The target is a bacterial peptidyl-prolyl cis-trans isomerase.

Target sequence: MVRITMENGKTIDLELDAQAAPITVENFLKLVNEGFYNGLTFHRIIPGFMIQGGCPEGTGMGGPGWHIKGEFARNGWKNPIKHERGVISMARAMDPNSAGSQFFIMHEDAPHLDGGYAAFGRVVSGMDVVDEIANTPTGFQDRPVTPVVMKTVEVIEG

Starting minibinder sequence: QYLNLSLDEAKLEKKSKKKAKKYYREEFREEGFSKKEAEELAEELIEKAVKKGYLFSFPRPALDYIMYKIVKKHQ

Co-folded model of the target and the binder:
């Protein structure tokens, strides 16, 4: 299980689904265990839709220096996870194999994403924290007026 | 260095806009819109995305959200 600890001390706990998206989960855990996400932000927030983060530069243009295969139906991969409230999934460019480090967490159900993104887990605790983040004031590019910082992202036991 | 970053952002936006327009034109066709309608709706999607600043990088899933709203408006 992975715990995101926000700068204000509040937490979001994620359960990951390696059966649905093994390459994605392996990549995410690699980045978590390397401390890659520590100090990064949720830089794009669309209330009623999702919160997006994990960009090393905070601009939305960055990634870890590599891309992974898109584990979703429109890319030839059977991934049964529906984009329901609390699901975590990989952001990407137009190329289906362009995900790197950036991810999004669903604020509300978005079934029109199903089959088009590599969903790889869900929030099991702290959905109220996701809701709080989703309601933060934003400006241009849906960027939070005040940075929303993930102080740490780490594997926890249970 | 600031000016160079601005120019790089402009190039990335132009490339992303072109790729997204081509992709979403076909997505609107798959939703059953005519060639002319799909062209117009893809332009509408691009205009909305530009206003939101989505096109610099990793514009998905934000672009799919815009498409979803456009399709719902036409149902």
């Amino acid at each position: 299980m992975v715990r995101i600890t926000m700068e204000n001390g509040k937490t979001i706990d994620l359960e990951l689904d390696a059966q649905a998206a093994p390459i994605t989960v392996e990549n995410f855990l690699k980045l978590v265990n390397e401390g890659f996400y520590n100090g990064l932000t949720f830089h794009r927030i669309i209330p009623g839709f999702m919160i997006q983060g994990g960009c090393p530069e905070g601009t939305g243009m960055g990634g870890p220096g590599w891309h992974i295969k898109g584990e979703f139906a429109r890319n030839g991969w059977k991934n049964p996870i529906k984009h329901e409230r609390g699901v975590i999934s990989m952001a990407r460019a137009m190329d289906p194999n362009s995900a790197g480090s950036q991810f999004f967490i669903m604020h509300e159900d978005a079934p029109h994403l199903d089959g088009g993104y590599a969903a790889f887990g869900r929030v099991v605790s702290g959905m109220d924290v996701v809701d709080e983040i989703a309601n933060t004031p934003t400006g241009f590019q849906d960027r939070p007026v005040t940075p929303v910082v993930m102080k740490t992202v780490e594997v926890i036991e249970g | 260095q600031y000016l160079n970053l601005s120019l790089d952002e402009a190039k990335l936006e132009k490339k992303s806009k072109k790729k997204a327009k081509k992709y979403y034109r076909e997505e609107f066709r798959e939703e059953g819109f005519s060639k002319k309608e799909a062209e117009e709706l893809a332009e509408e999607l691009i205009e909305k995305a530009v206003k939101k600043g989505y096109l610099f990088s990793f514009p998905r899933p934000a672009l799919d959200y815009i498409m979803y709203k456009i399709v719902k408006k036409h149902q």

Nothing here is measured in a lab: every structure and every outcome is a computed prediction.

Do p.Ser57Met, p.Phe58Met and p.Tyr68Gly together leave the target bound more firmly than the starting design does? No, far less firmly, the prediction says. In the starting binder's central loop, Ser57 rests against target Gly60, while Phe58 lies against target Ala91, Arg92 and Gln102 and hydrogen-bonds through its backbone to Arg44. Tyr68, in the binder's third helix, meets target His112. The variant cannot be placed reliably on the target, and no single mutation can be blamed.

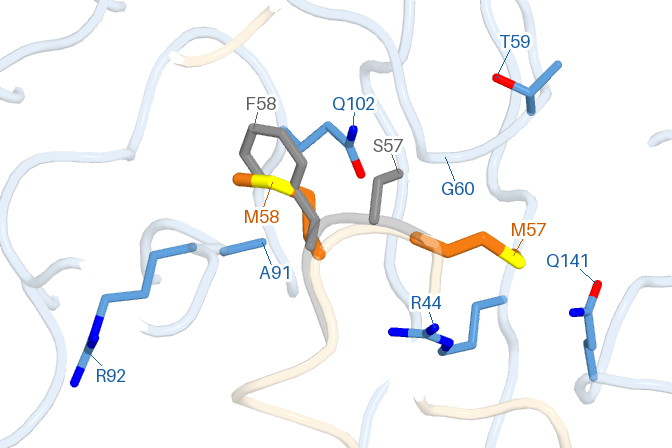
Mutations p.Phe58Met and p.Ser57Met near target Arg44, Gly60 and Arg92, with old side chains gray, new ones orange and target residues blue. These views use one predicted model apiece and draw its polar contacts as dashes; the text follows the consensus of the predictions, so the two can differ.

Is p.Tyr68Lys expected to increase affinity? No, a large decrease is expected. A flexible, positively charged side chain replaces the binder's ring against target His112, and no convincing complex emerges. Lysine may be a poor partner for that histidine. The starting design remains the running best.

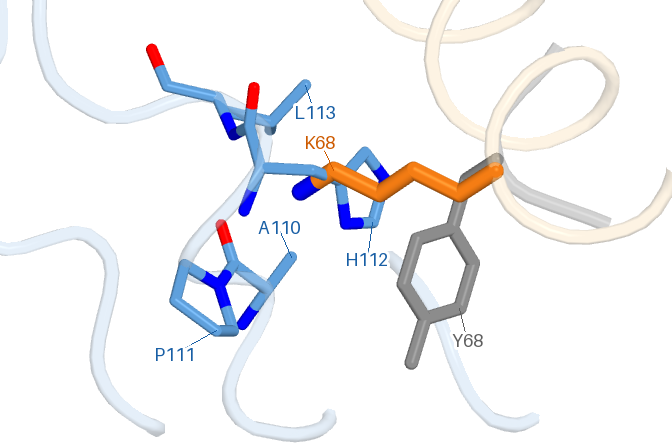
Mutation p.Tyr68Lys, overlaid on the earlier pose, near target His112 and Leu113.

Could p.Glu9Gln, p.Phe58Asp and p.Tyr68Asn weaken the interaction? Unlikely; they are predicted to strengthen it. Binder Asp58 trades phenylalanine's contacts for a salt bridge with the positive target Arg44 and packing against Gly60. Gln9, in the binder's first helix, reaches target Met61, where glutamate had no lasting contact, and Asn68 still meets target His112. Binder Leu55 takes over from Phe56 against target Met61, and binder Tyr54 gains packing against target Gln141. The credit belongs to the set, which is carried forward as the running best.

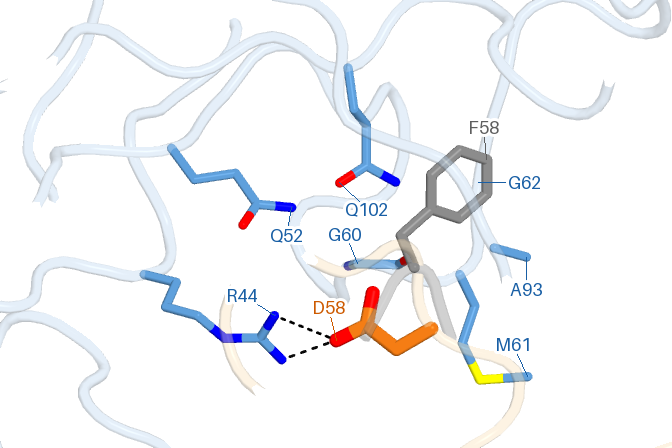
Mutation p.Phe58Asp near target Arg44, Gly60 and Met61.

What does p.Pro59Trp do to affinity? It lowers predicted affinity sharply. In the running best, loop residue Pro59 holds the contacts that Phe58 once made: a backbone hydrogen bond to target Arg44 and packing against Ala91, Arg92 and Gln102. Tryptophan gives no dependable arrangement, plausibly because it is too bulky and lacks the ring with which proline restrains the backbone.

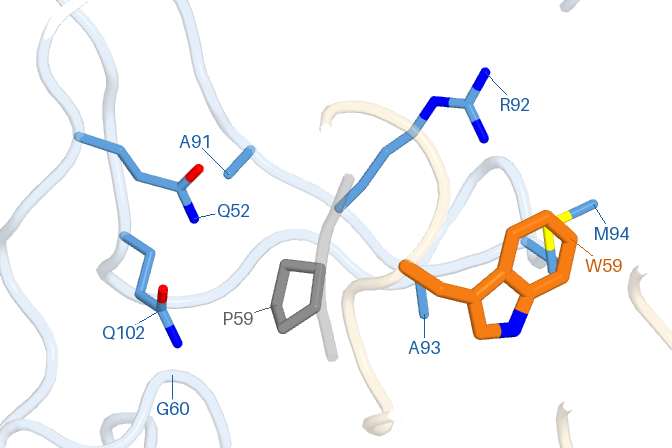
Mutation p.Pro59Trp, overlaid on the earlier pose, near target Ala91, Arg92 and Gln102.

With p.Leu55Ala, p.Arg60Ile and p.Tyr65Gln, does the binder become less sticky toward the target? Yes, it is predicted to be less sticky. In the binder's loop, Ala55 only grazes target Met61, which leucine packed against. Ile60 still touches target Arg92, but loses arginine's backbone hydrogen bond to it and the packing against target Met94 and Tyr117. In the third helix, Gln65 keeps target Phe49 and adds a hydrogen bond to His112, but gives up Ile46. The combined losses probably outweigh that gain.

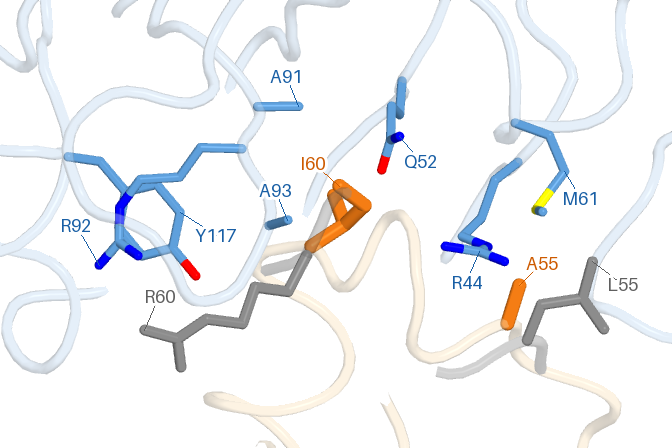
Mutations p.Arg60Ile and p.Leu55Ala near target Met61, Arg92 and Tyr117.

Is the target held more firmly with p.Glu30Tyr, p.Lys52Asn and p.Pro61Val than by the running best? No, the computed hold is far weaker. Before the change, binder Glu30, in the first helix, only brushes target Arg74. Lys52, in the second, makes a salt bridge with target Asp142 and a backbone hydrogen bond with Gln141. Loop residue Pro61 sits in a hydrophobic pocket of target Phe49, Phe104, Leu113 and Tyr117. The variant's placement is too uncertain to show which mutation matters.

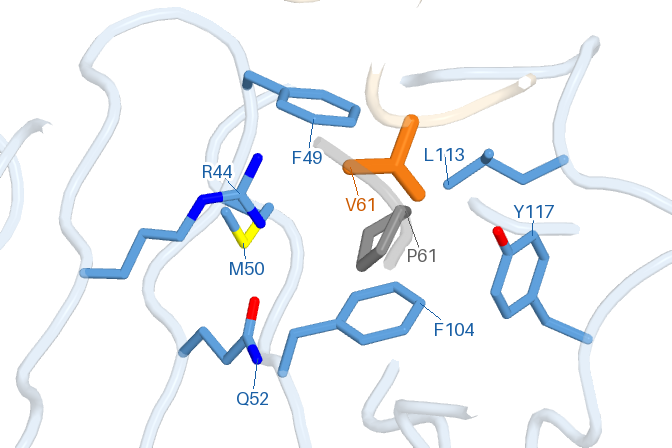
Mutation p.Pro61Val among target Phe49, Phe104, Leu113 and Tyr117.

Should we expect p.Leu5Ser to increase affinity? No, essentially no change is expected. Leu5, in a loop near the binder's N-terminus, leans on target Met61, while serine makes no consistent contact. This hydrophobic touch seems dispensable, a reminder that a contact need not contribute much. The running best keeps Leu5.

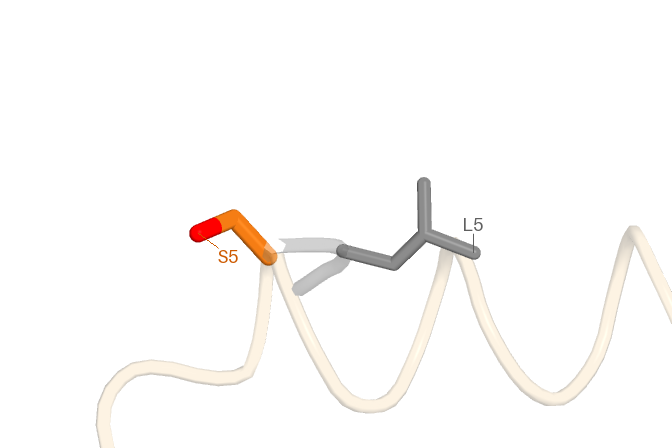
Mutation p.Leu5Ser, with the old binder overlaid on the new pose and no target residue close enough to draw.

Could p.Lys52Asn, p.Tyr54His and p.Asp64Glu weaken the interaction? Yes, the predicted weakening is large, and no trustworthy complex forms. Binder Lys52 and its loop neighbour Tyr54 both engage target Gln141 and Asp142. Asp64, in the third helix, lies against target Leu113 and hydrogen-bonds to Tyr117. Removing a charge, shrinking a ring or lengthening an acid could each upset these contacts, and this round cannot separate them.

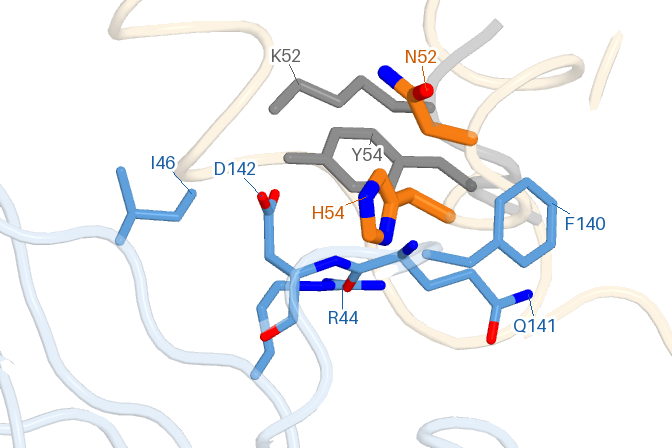
Mutations p.Tyr54His and p.Lys52Asn, overlaid on the earlier pose, near target Gln141 and Asp142.

What do p.Lys52Ile, p.Arg60Ala and p.Asp64Pro do to affinity? They greatly lower the computed affinity, leaving the binder's position unresolved. The binder loses the charge that pairs with target Asp142, the long side chain against Met94, and the acid that bonds to Tyr117. Proline may also distort the third helix, but the individual effects are unknown.

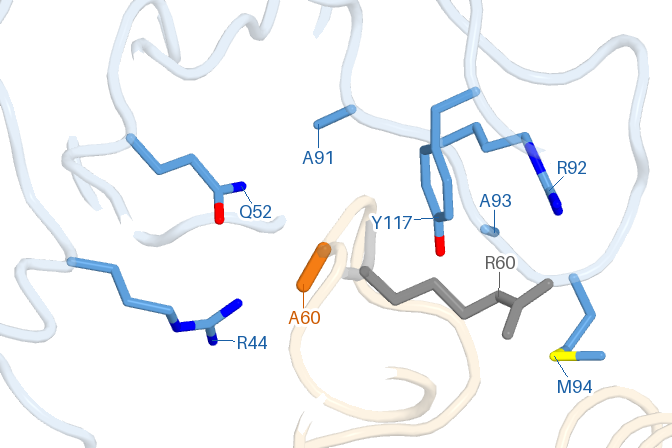
Mutation p.Arg60Ala near target Arg92, Met94 and Tyr117.

Does p.Arg60Lys make the binder less sticky? Yes, much less sticky in the prediction. Binder Arg60 bonds backbone to backbone with target Arg92 and lies against Met94 and Tyr117, although its positive charge is close to that of Arg92. Lysine may keep this repulsion while losing the fit of arginine's flat end. Without a reliable structure, that remains a guess.

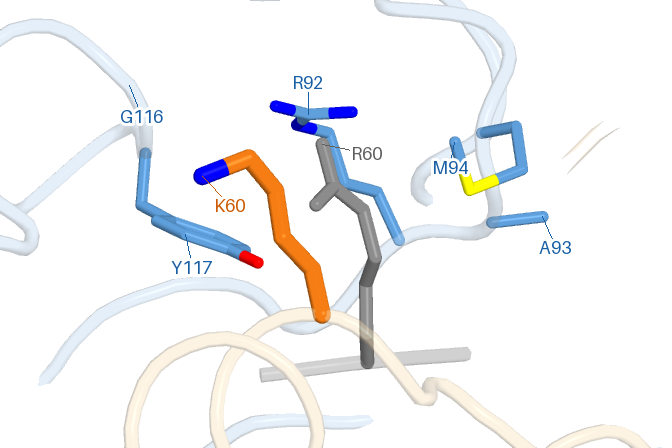
Mutation p.Arg60Lys, overlaid on the earlier pose, near target Arg92, Met94 and Tyr117.

Does p.Asp58Ile leave the target bound more firmly? No, the modelled binding is far less firm, with no clear docking arrangement. Isoleucine cannot make the salt bridge from the binder's loop to target Arg44. It also brings a branched side chain to where aspartate lies against target Gly60, so crowding is another possible cause.

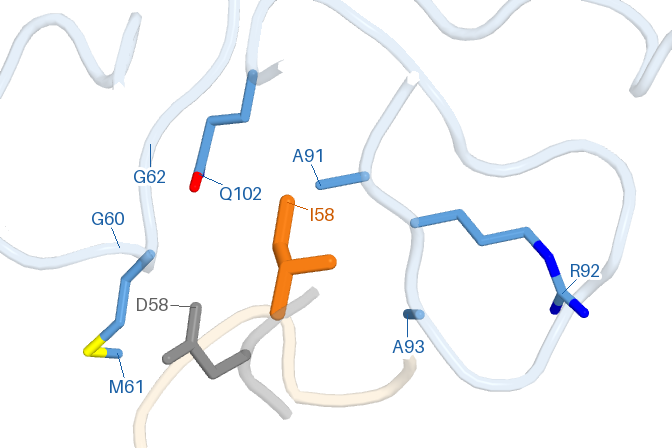
Mutation p.Asp58Ile near target Gly60, Met61 and Gln102.

Is an increase in affinity expected from p.Tyr54Asn? No, a steep decrease is expected, and the variant finds no convincing fit. Binder Tyr54 lies across target Gln141 and Asp142 and hydrogen-bonds to the latter. Asparagine can form hydrogen bonds too, but it probably lacks the reach and broad surface that tyrosine supplies here.

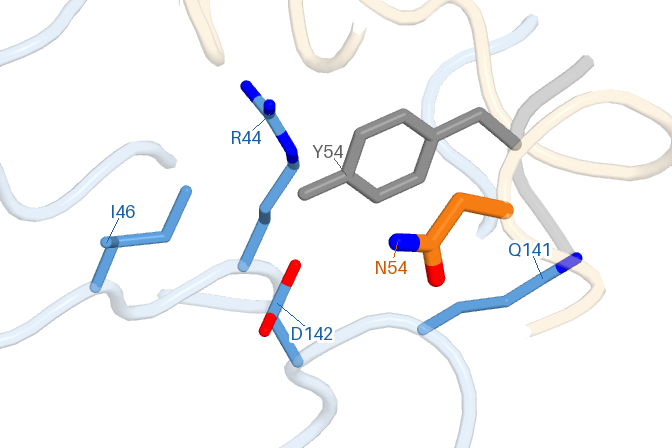
Mutation p.Tyr54Asn near target Gln141 and Asp142.

Might p.Asp64Met weaken the interaction? Yes, it is predicted to weaken it greatly, and the binder cannot be positioned with confidence. Methionine might look suited to target Leu113 and Tyr117, but it is a poor substitute in the hydrogen bond that binder Asp64 makes with Tyr117. A short polar side chain seems to matter at this edge of the pocket.

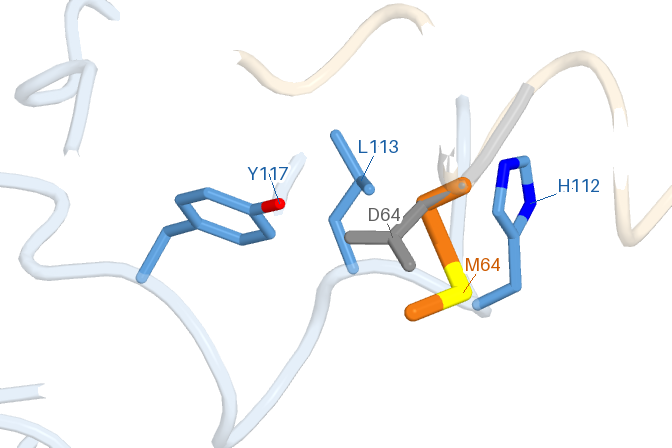
Mutation p.Asp64Met, overlaid on the earlier pose, near target His112, Leu113 and Tyr117.

How does p.Gly53Ser affect affinity? It lowers modelled affinity by a wide margin. Gly53 follows the binder's second helix and hydrogen-bonds through its backbone to target Gln141. Glycine allows backbone angles that other residues resist, so serine may disturb this turn, though there is no dependable structure to confirm it.

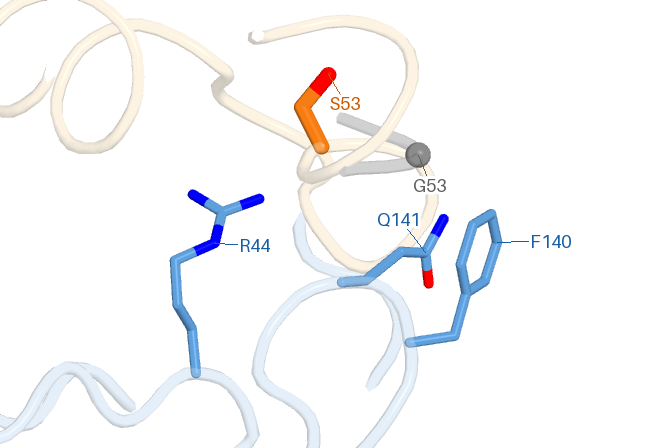
Mutation p.Gly53Ser, overlaid on the earlier pose, near target Phe140 and Gln141.

With p.Arg60Gly, does the binder become less sticky? No, it is predicted to become stickier. Binder Gly60 keeps the backbone hydrogen bond with target Arg92, while arginine's packing and its positive charge both disappear. Tyr23, in the binder's first helix, moves its hydrogen bond from target Arg74 to Arg92, and binder Asp58 gains packing against target Arg44. Relief from repulsion and a more adaptable backbone may outweigh the lost packing. The mutation joins the running best.

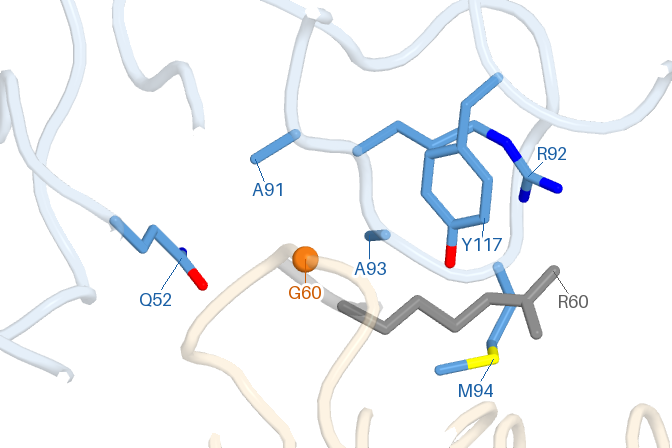
Mutation p.Arg60Gly near target Arg92, Met94 and Tyr117.

Does p.Pro61Ile give a firmer hold on the target than the running best has? No, the predicted hold is much looser. Binder Pro61 nestles among target Phe49, Met50, Phe104, Leu113 and Tyr117. Isoleucine keeps only Phe104 and Tyr117, adding a backbone hydrogen bond to the latter, and binder Pro59 loses its backbone bond to target Gln52. The pocket seems to need proline's compact ring, since a hydrophobic replacement is not enough here.

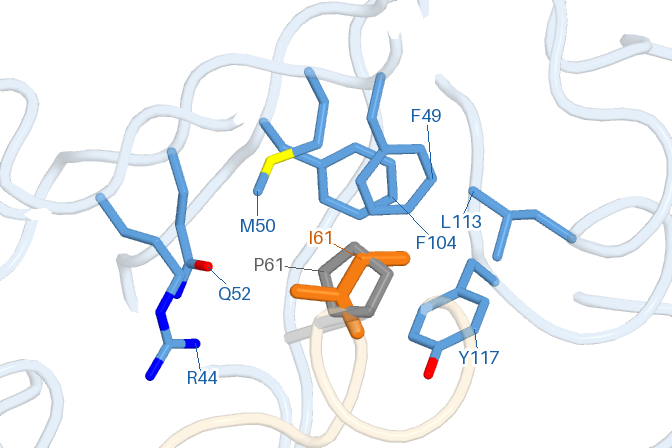
Mutation p.Pro61Ile among target Phe49, Met50, Phe104 and Tyr117.

Is p.Gly60Val expected to raise affinity? No, a large drop is expected. Binder Val60 keeps the backbone bond with target Arg92 and adds packing against Met94. However, binder Tyr23 loses its bond to target Arg92, Asp58 its packing against target Arg44, and Pro61 its contact with target Met50. Although binder Pro59 gains a backbone bond to target Arg44, the branched side chain probably forces the loop into a poorer fit.

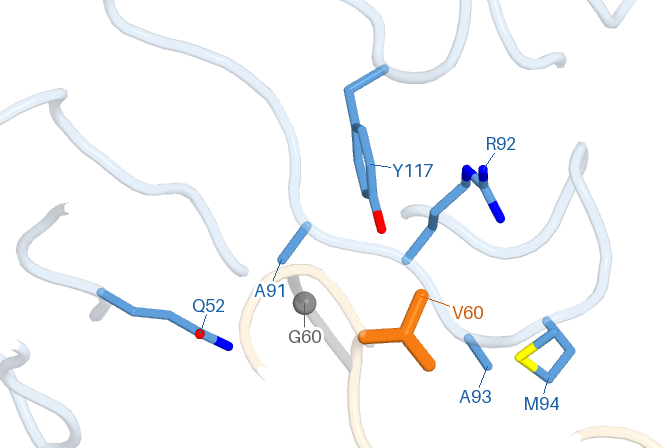
Mutation p.Gly60Val near target Arg92, Ala93 and Met94.

Could p.Asp58Ala weaken the interaction? Unlikely; the computed interaction is stronger, and the mutation is kept. Binder Asp58 has a salt bridge with target Arg44 and hydrogen bonds to His43 and Gln52, whereas alanine only skims target Gly60, Met61, Arg92 and Ala93. Binder Tyr23 returns from target Arg92 to Arg74, and binder Gln9 leaves target Met61. These contacts do not explain the gain. Perhaps alanine fits easily while avoiding the cost of stripping water from a charge.

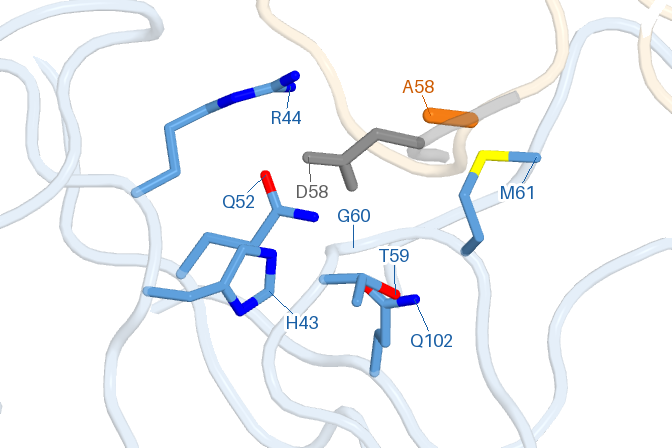
Mutation p.Asp58Ala near target His43, Arg44, Gln52 and Gly60.

The best design overall carries p.Glu9Gln, p.Phe58Ala, p.Arg60Gly and p.Tyr68Asn. It is predicted to bind far better than the starting design, with a confidently modelled interface.

Final sequence: QYLNLSLDQAKLEKKSKKKAKKYYREEFREEGFSKKEAEELAEELIEKAVKKGYLFSAPGPALDYIMNKIVKKHQ

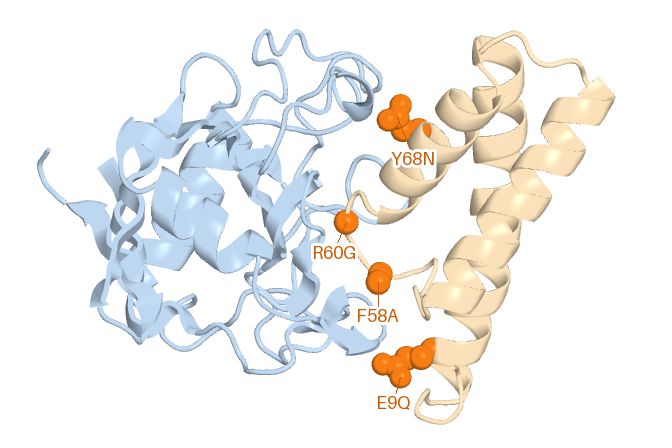
The whole final complex, with the target pale blue, the binder pale orange and side chains that differ from the start as orange spheres.

The predictions favor a binder built around a compact Pro59–Gly60–Pro61 loop. Pro59 lies against target Ala91, Arg92 and Gln102, Gly60 bonds to the backbone of target Arg92, and Pro61 fills the hydrophobic pocket. At binder position 60, glycine does better than arginine, while lysine and valine do badly. At position 58, small alanine does better than aspartate despite losing the salt bridge, which suggests that isoleucine fails through its shape.

On one side of this core, the predictions favor keeping binder Gly53 and the aromatic, hydrogen-bonding Tyr54 at target Gln141 and Asp142. On the other, they favor the short acid Asp64 against target Tyr117. Binder Lys52 pairs with target Asp142, and binder Tyr65 covers target Ile46 and Phe49. Both look worth keeping, though neither is mutated alone. Binder Tyr23 and Tyr24 meet target Met94, and binder Glu27 and Glu30 pair with target Arg74, but their individual contributions are untested.

Binder Leu5 appears dispensable, and position 68 accommodates tyrosine or, alongside other mutations, asparagine. The predictions argue against lysine there, against the branched side chains tried at 58 and 60, and against giving up either proline of the core.